# Fitting a nanobody to a gamma carbonic anhydrase family protein

How does a binder grip a surface made mostly of hydrocarbon side chains and exposed backbone, with only a few charges? This site on a bacterial gamma carbonic anhydrase family protein poses that problem: nonpolar groups need close packing, while any polar group shut away from water needs a partner. All structures and binding effects described here are computed with a model rather than measured.

Target sequence: MENVKRRLQTEPIVGKRVFIADSADIIGEVELADDSSVWFNVVLRGDVEKITIGRCSNVQDGTVVHTTLNKYPTIIGNYVTVGHNAMLHGCTIKDNVLIGIGAIVLDNAVVGENSIVAAGALIPPGKEFPPNSLLMGSPAKVAKTLTEDDIKGIKDYADRYIKYKELYLSEGYKRS

Starting nanobody: EVQLVESGGGLVQAGGSLRLSCVASGIDIDGHALAWYRQPPGNERDWVATIEGPFRFYADSVKGRFTVSRDNAKNTLYLQMNSLEPEDTATYYCWDNLANIWGQGTLVTVSS

Predicted structure:
Amino acid sequence: MENVKRRLQTEPIVGKRVFIADSADIIGEVELADDSSVWFNVVLRGDVEKITIGRCSNVQDGTVVHTTLNKYPTIIGNYVTVGHNAMLHGCTIKDNVLIGIGAIVLDNAVVGENSIVAAGALIPPGKEFPPNSLLMGSPAKVAKTLTEDDIKGIKDYADRYIKYKELYLSEGYKRS
Amino acid sequence: EVQLVESGGGLVQAGGSLRLSCVASGIDIDGHALAWYRQPPGNERDWVATIEGPFRFYADSVKGRFTVSRDNAKNTLYLQMNSLEPEDTATYYCWDNLANIWGQGTLVTVSS
């Protein structure tokens, strides 16, 4: 409980050129590296363990990121795209991964670099998936090894969100 | 009611072409991961193709011959099947991973 009390009073560490939407909730021990973005109605709750989000990664609208008390932080690498309404709980997402809309990634799971978790897929607790994988289903399985062109496509998706968040930062936006 | 309905199956000679359609109702498929699977007679259901955003993925056995596409305005997923072989004979299903729903299937028979 002492670490939870400490984290409740901890401000997030926010890098350069980070976009955080007005409706996002960021609580506790949370690190957002340079050029990352956190979109509307996202919850990053780093109270019971830490959350780290790498450079140039984006966490899209409605996604919830939580952790497991004294066991599992949630660690998101660089150039990761986390689609709308995903659930990431106590997991590790390596670099250049696309987490599809509504996907669920559970405790102590590892998604290897350059992979795609299809929209709606469920990554079971403790499951470690190799890099360069298309992961589909509930529970997810490796459907295919991704090609170099697929992997470039994942990076392009993350790069597009860097451009989007730059536009939000430079132009602002109206809310109704 | 949320439904996926496949159509376009039939009997075709080897080397021929078919286009399958999967019309969604009760949900909007924009942004979803949509897939085609097939079940050959007496066998397990095999993955064929997936479309998600700009990505299109194909099983090695169909790469270069099949093309997956979607028309979001018509809420429809397509599978263009060219250079059909007898081994492509199967019931073809569409599947929406996010909604976790399957269509009823459409039978494709490729005669030699």

Numbering is sequential along each chain and follows no antibody scheme. Each candidate is made from, and compared with, the parent sequence, meaning the best design so far.

## T50A and N97M

How do T50A in CDR2 and N97M in CDR3 affect predicted recognition of the target?

Result: Predicted recognition improves, and both mutations enter the parent sequence. Ala50 touches target Met136, as threonine did. Binder residue 97 trades hydrogen bonds to the backbone of target Ala119 and Gly137 for packing against Met136. Elsewhere, binder Asp60 loses its salt bridge to target Lys144, and binder Leu98 leaves target Gly120. Nonpolar packing may outweigh these losses, though neither mutation is tested alone here.

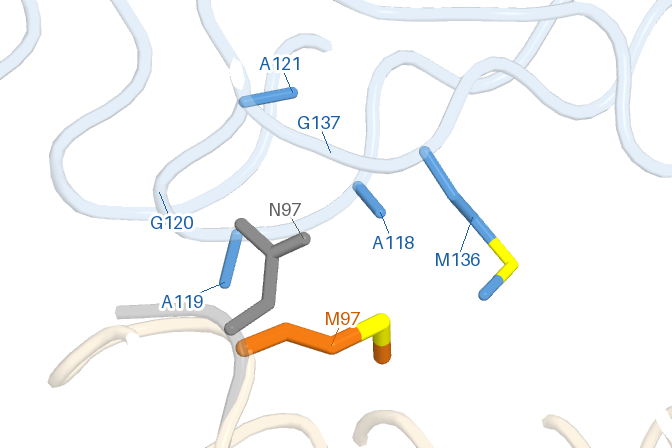
N97M near target Ala119, Met136 and Gly137, with the old side chain gray, the new one orange and target residues blue. These views use one predicted model apiece and draw its polar contacts as dashes; only those that persist from model to model count as bonds in the text.

## F55Q and Y58Q

Do the CDR2 mutations F55Q and Y58Q strengthen predicted binding?

Result: No, predicted binding gets much weaker, and both are dropped. Binder Phe55 lies against target Leu98, Ile116, Gly153, Ile154 and Tyr157, whereas Tyr58 only grazes target Lys144. The candidate cannot be placed reliably. Putting a polar amide on phenylalanine's largely nonpolar patch is the likelier cause.

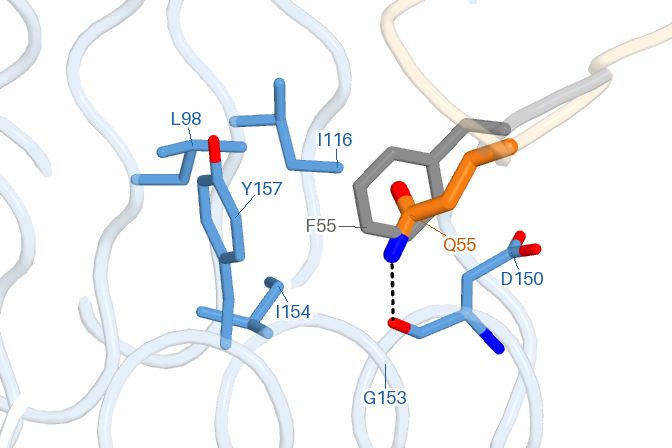
F55Q among target Leu98, Ile116, Ile154 and Tyr157.

## A33M

Is A33M, in CDR1, bad news for modelled binding?

Result: Yes, it is predicted to be very bad news, so alanine stays. Binder Ala33 makes only glancing contact with target Ala119, and the methionine version has no dependable bound structure. There may be too little room for a long side chain.

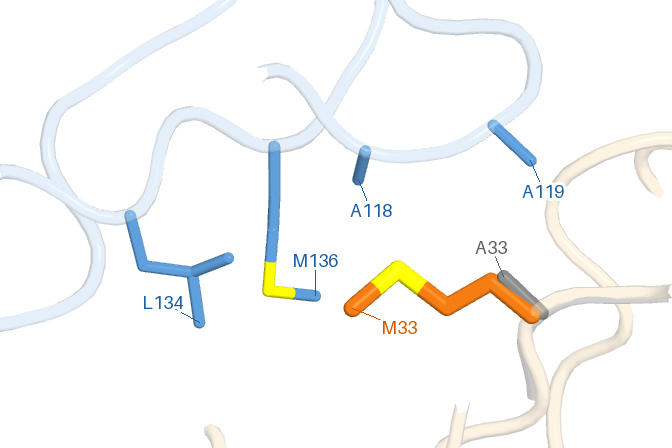
A33M beside target Ala118, Ala119, Leu134 and Met136.

## P54F and F57R

Does the candidate with P54F and F57R in CDR2 retain less predicted affinity than the parent sequence?

Result: Yes, it is expected to retain far less and is set aside. Binder Pro54 rests on target Tyr157, and Phe57 on target Ile116, Leu134, Lys144, Leu146 and Asp150. No trustworthy arrangement emerges for the candidate. Losing proline could loosen the loop, while arginine would bring a charge among nonpolar side chains.

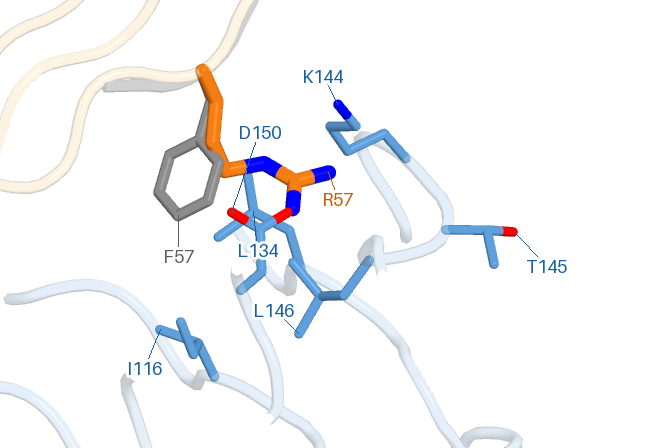
F57R laid onto the earlier design's pose, near target Ile116, Leu134, Lys144 and Asp150.

## E52M and F57W

What do E52M and F57W, both in CDR2, do to computed affinity?

Result: They raise computed affinity and are carried forward. Binder Glu52 touches target Ala118 and hydrogen-bonds to the Ala119 backbone; methionine gives up that bond, keeps Ala118 and reaches target Leu98. Binder Trp57 preserves phenylalanine's contacts and adds a hydrogen bond to target Asp150, which its ring NH can donate. Either change could account for the gain.

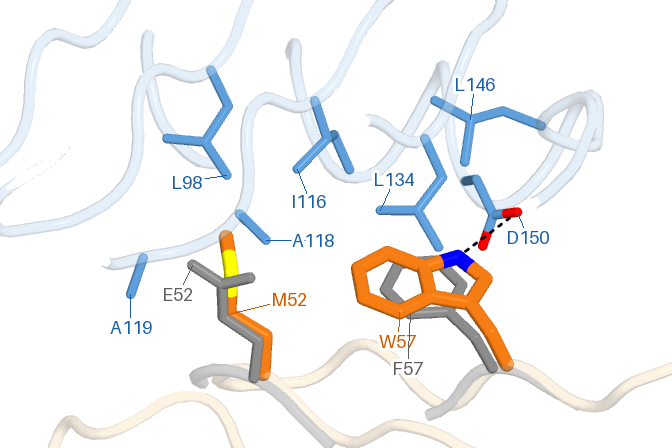
F57W and E52M with target Leu98, Ala118, Leu134 and Asp150.

## G53F

What effect does G53F, in CDR2, have on modelled recognition?

Result: Modelled recognition improves, and Phe53 joins the parent sequence. Glycine and phenylalanine alike only brush target Tyr157, so the contacts do not explain the improvement.

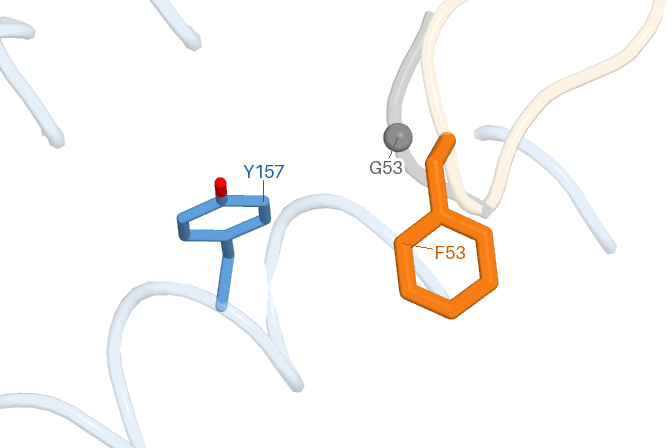
G53F next to target Tyr157.

## M52L and Y58N

Are M52L and Y58N in CDR2 expected to strengthen binding?

Result: No, binding is expected to be far weaker, and neither is kept. Binder Met52 contacts target Leu98 and Ala118, while Tyr58 skims target Lys144. The candidate's placement is uncertain. Branched leucine may fit less well than flexible methionine, but its effect cannot be separated from that of asparagine.

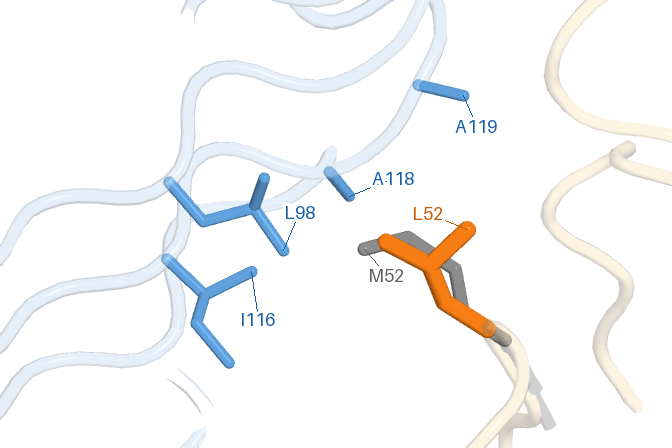
M52L near target Leu98, Ile116, Ala118 and Ala119.

## M52L and F55D

Is pairing M52L with F55D in CDR2 bad news for predicted binding?

Result: Yes, predicted binding falls sharply, and the parent sequence stands. Binder Met52 and Phe55 both touch target Leu98, and Phe55 also meets target Ile116, Asp150, Gly153 and Ile154. The model finds no convincing complex. Aspartate would plausibly be costly to bury here, especially near negatively charged Asp150, though leucine may share the blame.

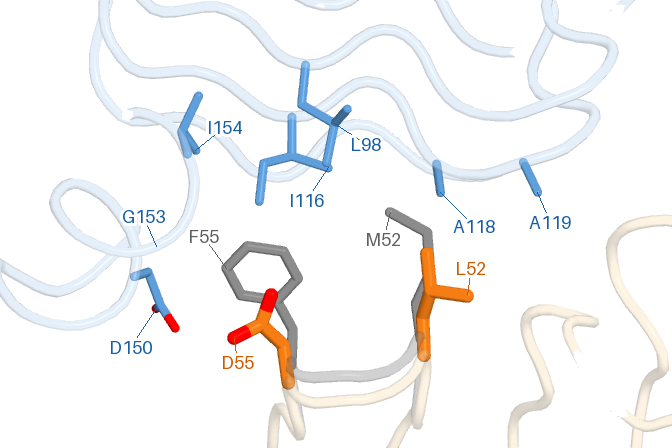
F55D and M52L laid onto the earlier design's pose, with target Leu98, Ile116, Ala118 and Asp150.

## A50L and F55L

With A50L and F55L in CDR2, does the binder hold less computed affinity than the parent sequence?

Result: Yes, computed affinity is much lower, and both are discarded. Binder Ala50 sits against target Met136, and Phe55 covers the patch around target Ile116 and Ile154. The new contacts cannot be read with confidence. Both mutations stay nonpolar, which suggests a shape problem: leucine may crowd position 50 or cover less than the ring at 55.

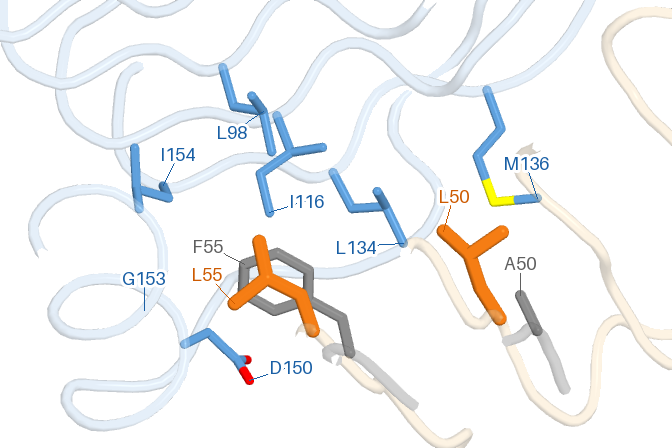
F55L and A50L with target Leu98, Ile116, Met136 and Ile154.

## A33V and W57Y

What happens to predicted affinity with A33V in CDR1 and W57Y in CDR2?

Result: Predicted affinity drops steeply, so neither is adopted. Binder Ala33 scarcely reaches target Ala119, while Trp57 combines broad packing with its hydrogen bond to target Asp150. No reliable pose is found. Valine may be too bulky, or tyrosine's hydroxyl may be poorly placed to replace the tryptophan NH.

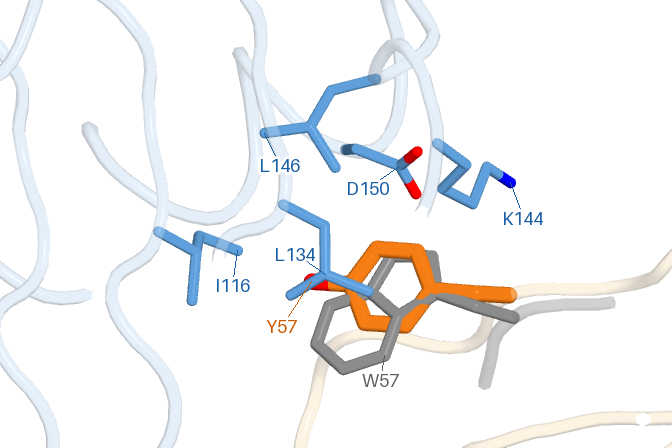
W57Y among target Ile116, Leu134, Leu146 and Asp150.

## A50I and M52W

How does computed recognition respond to A50I and M52W in CDR2?

Result: Computed recognition suffers badly, and the parent sequence is unchanged. Binder Ala50 meets target Met136, and Met52 meets target Leu98 and Ala118. Both replacements are bulkier, so crowding is plausible, but there is no credible bound structure to confirm it.

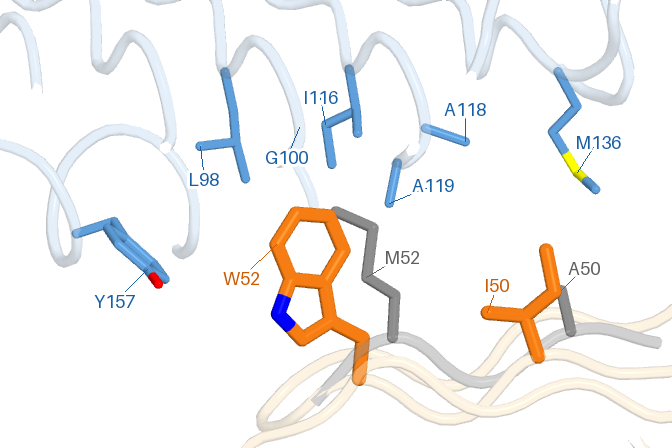
M52W and A50I near target Leu98, Ala118 and Met136.

## W57F

Does W57F, restoring the original CDR2 residue, strengthen modelled binding?

Result: No, modelled binding weakens, and tryptophan stays. Binder Phe57 still touches target Leu134, Lys144, Leu146 and Asp150, but loses the Ile116 contact and the hydrogen bond to Asp150. This single reversal supports a contribution from tryptophan itself, probably through its larger ring and its NH.

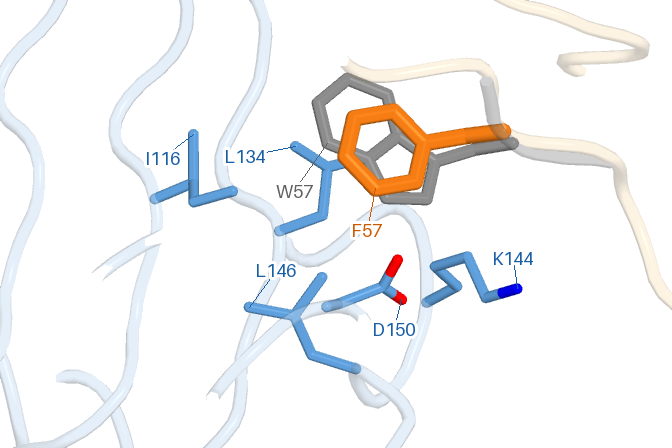
W57F with target Ile116, Leu134, Lys144, Leu146 and Asp150.

## L98D

Does L98D, in the binder's CDR3, spell trouble for predicted binding?

Result: Yes, predicted binding is far poorer, so leucine remains. Binder Leu98 leans on target Ile101, and the aspartate candidate cannot be positioned with confidence. A carboxylate probably gives up favorable contact with water here and gains little from isoleucine in return.

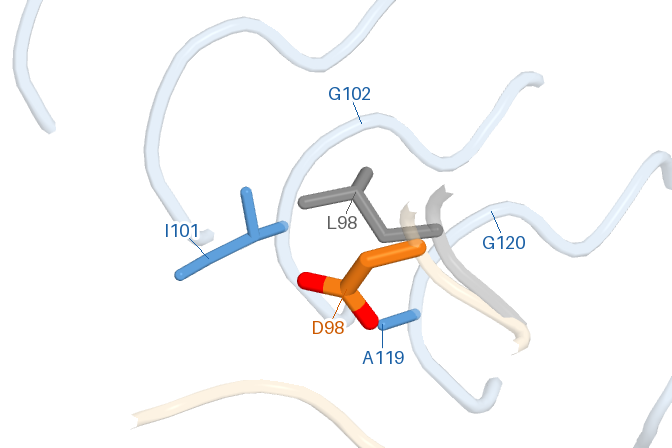
Binder L98D laid onto the earlier design's pose, near target Ile101, Ala119 and Gly120.

## M97V

Does M97V, in CDR3, leave less predicted affinity than the parent sequence has?

Result: Yes, much less is predicted, and methionine is retained. Binder Val97 touches target Gly120 instead of Met136. New contacts appear elsewhere, from binder Ala33 and Met52 to target Ala119 and from binder Leu98 to target Gly120, yet they do not compensate. Reaching Met136 seems to matter more than adding these contacts.

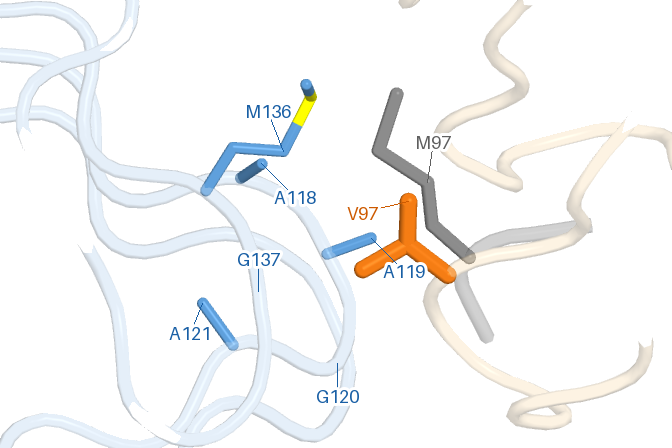
M97V near target Ala119, Gly120 and Met136.

## M52E

What does M52E, a return to the starting CDR2 residue, do to expected affinity?

Result: It lowers expected affinity, so Met52 stays. Glutamate touches target Ala119 and regains the hydrogen bond to its backbone, but loses target Leu98 and Ala118. Binder Trp57 also parts from target Leu146, and binder Leu98 from target Ile101. Methionine's packing appears to be worth more than that hydrogen bond.

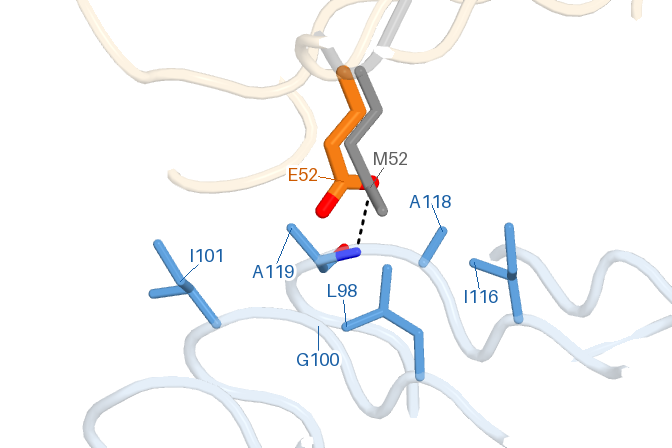
M52E beside target Leu98, Ile101, Ala118 and Ala119.

## Y58D

How does Y58D, in CDR2, change predicted recognition?

Result: Predicted recognition improves, and the mutation is kept. Where binder Tyr58 hardly meets target Lys144, Asp58 forms a backbone hydrogen bond with it. Binder Asp60 recovers its salt bridge to the same lysine, although Ala50 loses contact with target Met136. Extra negative charge may help draw this stretch toward the lysine.

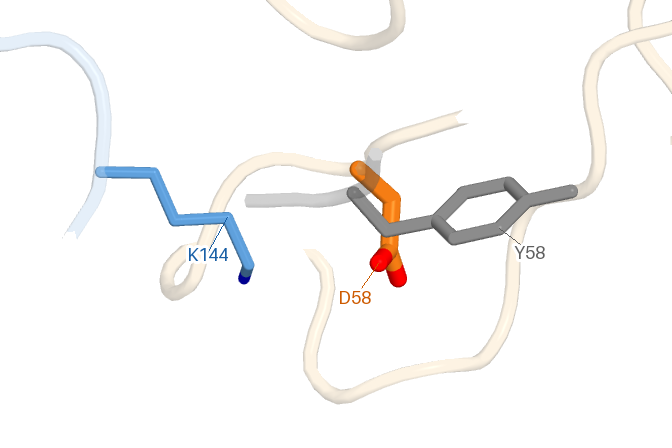
Y58D next to target Lys144.

## What does this target want from a binder?

The best design carries T50A, E52M, G53F, F57W, Y58D and N97M. It is predicted to bind far better than the starting nanobody, with moderate confidence in the modelled interface.

Final sequence: EVQLVESGGGLVQAGGSLRLSCVASGIDIDGHALAWYRQPPGNERDWVAAIMFPFRWDADSVKGRFTVSRDNAKNTLYLQMNSLEPEDTATYYCWDMLANIWGQGTLVTVSS

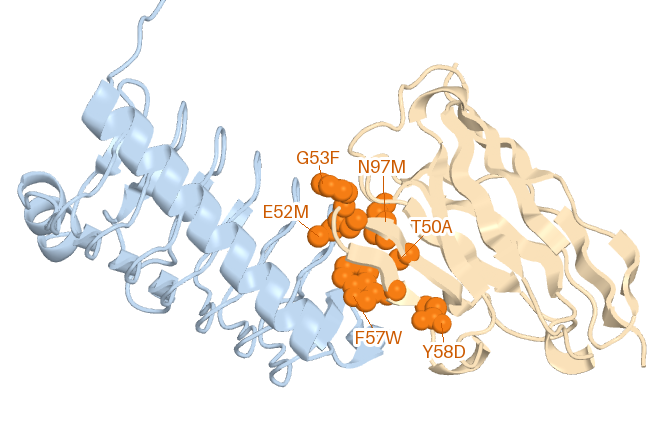
The whole final complex, with the target pale blue, the binder pale orange and side chains that differ from the start as orange spheres.

The predictions favor a nonpolar core built from CDR2. Binder Phe55 covers target Leu98, Ile116 and the helix bearing Ile154, while flexible Met52 reaches target Leu98 and Ala118. Binder Trp57 supplies both a broad aromatic face and a hydrogen bond to target Asp150. In CDR3, they favor long, unbranched Met97 against target Met136 and nonpolar Leu98 against target Ile101.

Around this core, the favored design has acidic Asp58 and Asp60 near target Lys144, and framework Trp47 touching target Met136 and hydrogen-bonding to the Ala143 backbone. Phenylalanine is preferred to glycine at binder position 53, for no evident reason in the contacts.

In the binder, the predictions argue against acidic residues at 52 or 98, valine at 97 and methionine at 33. Replacing Phe55 or putting leucine or isoleucine at 50 also looks risky, although that evidence comes only from paired mutations.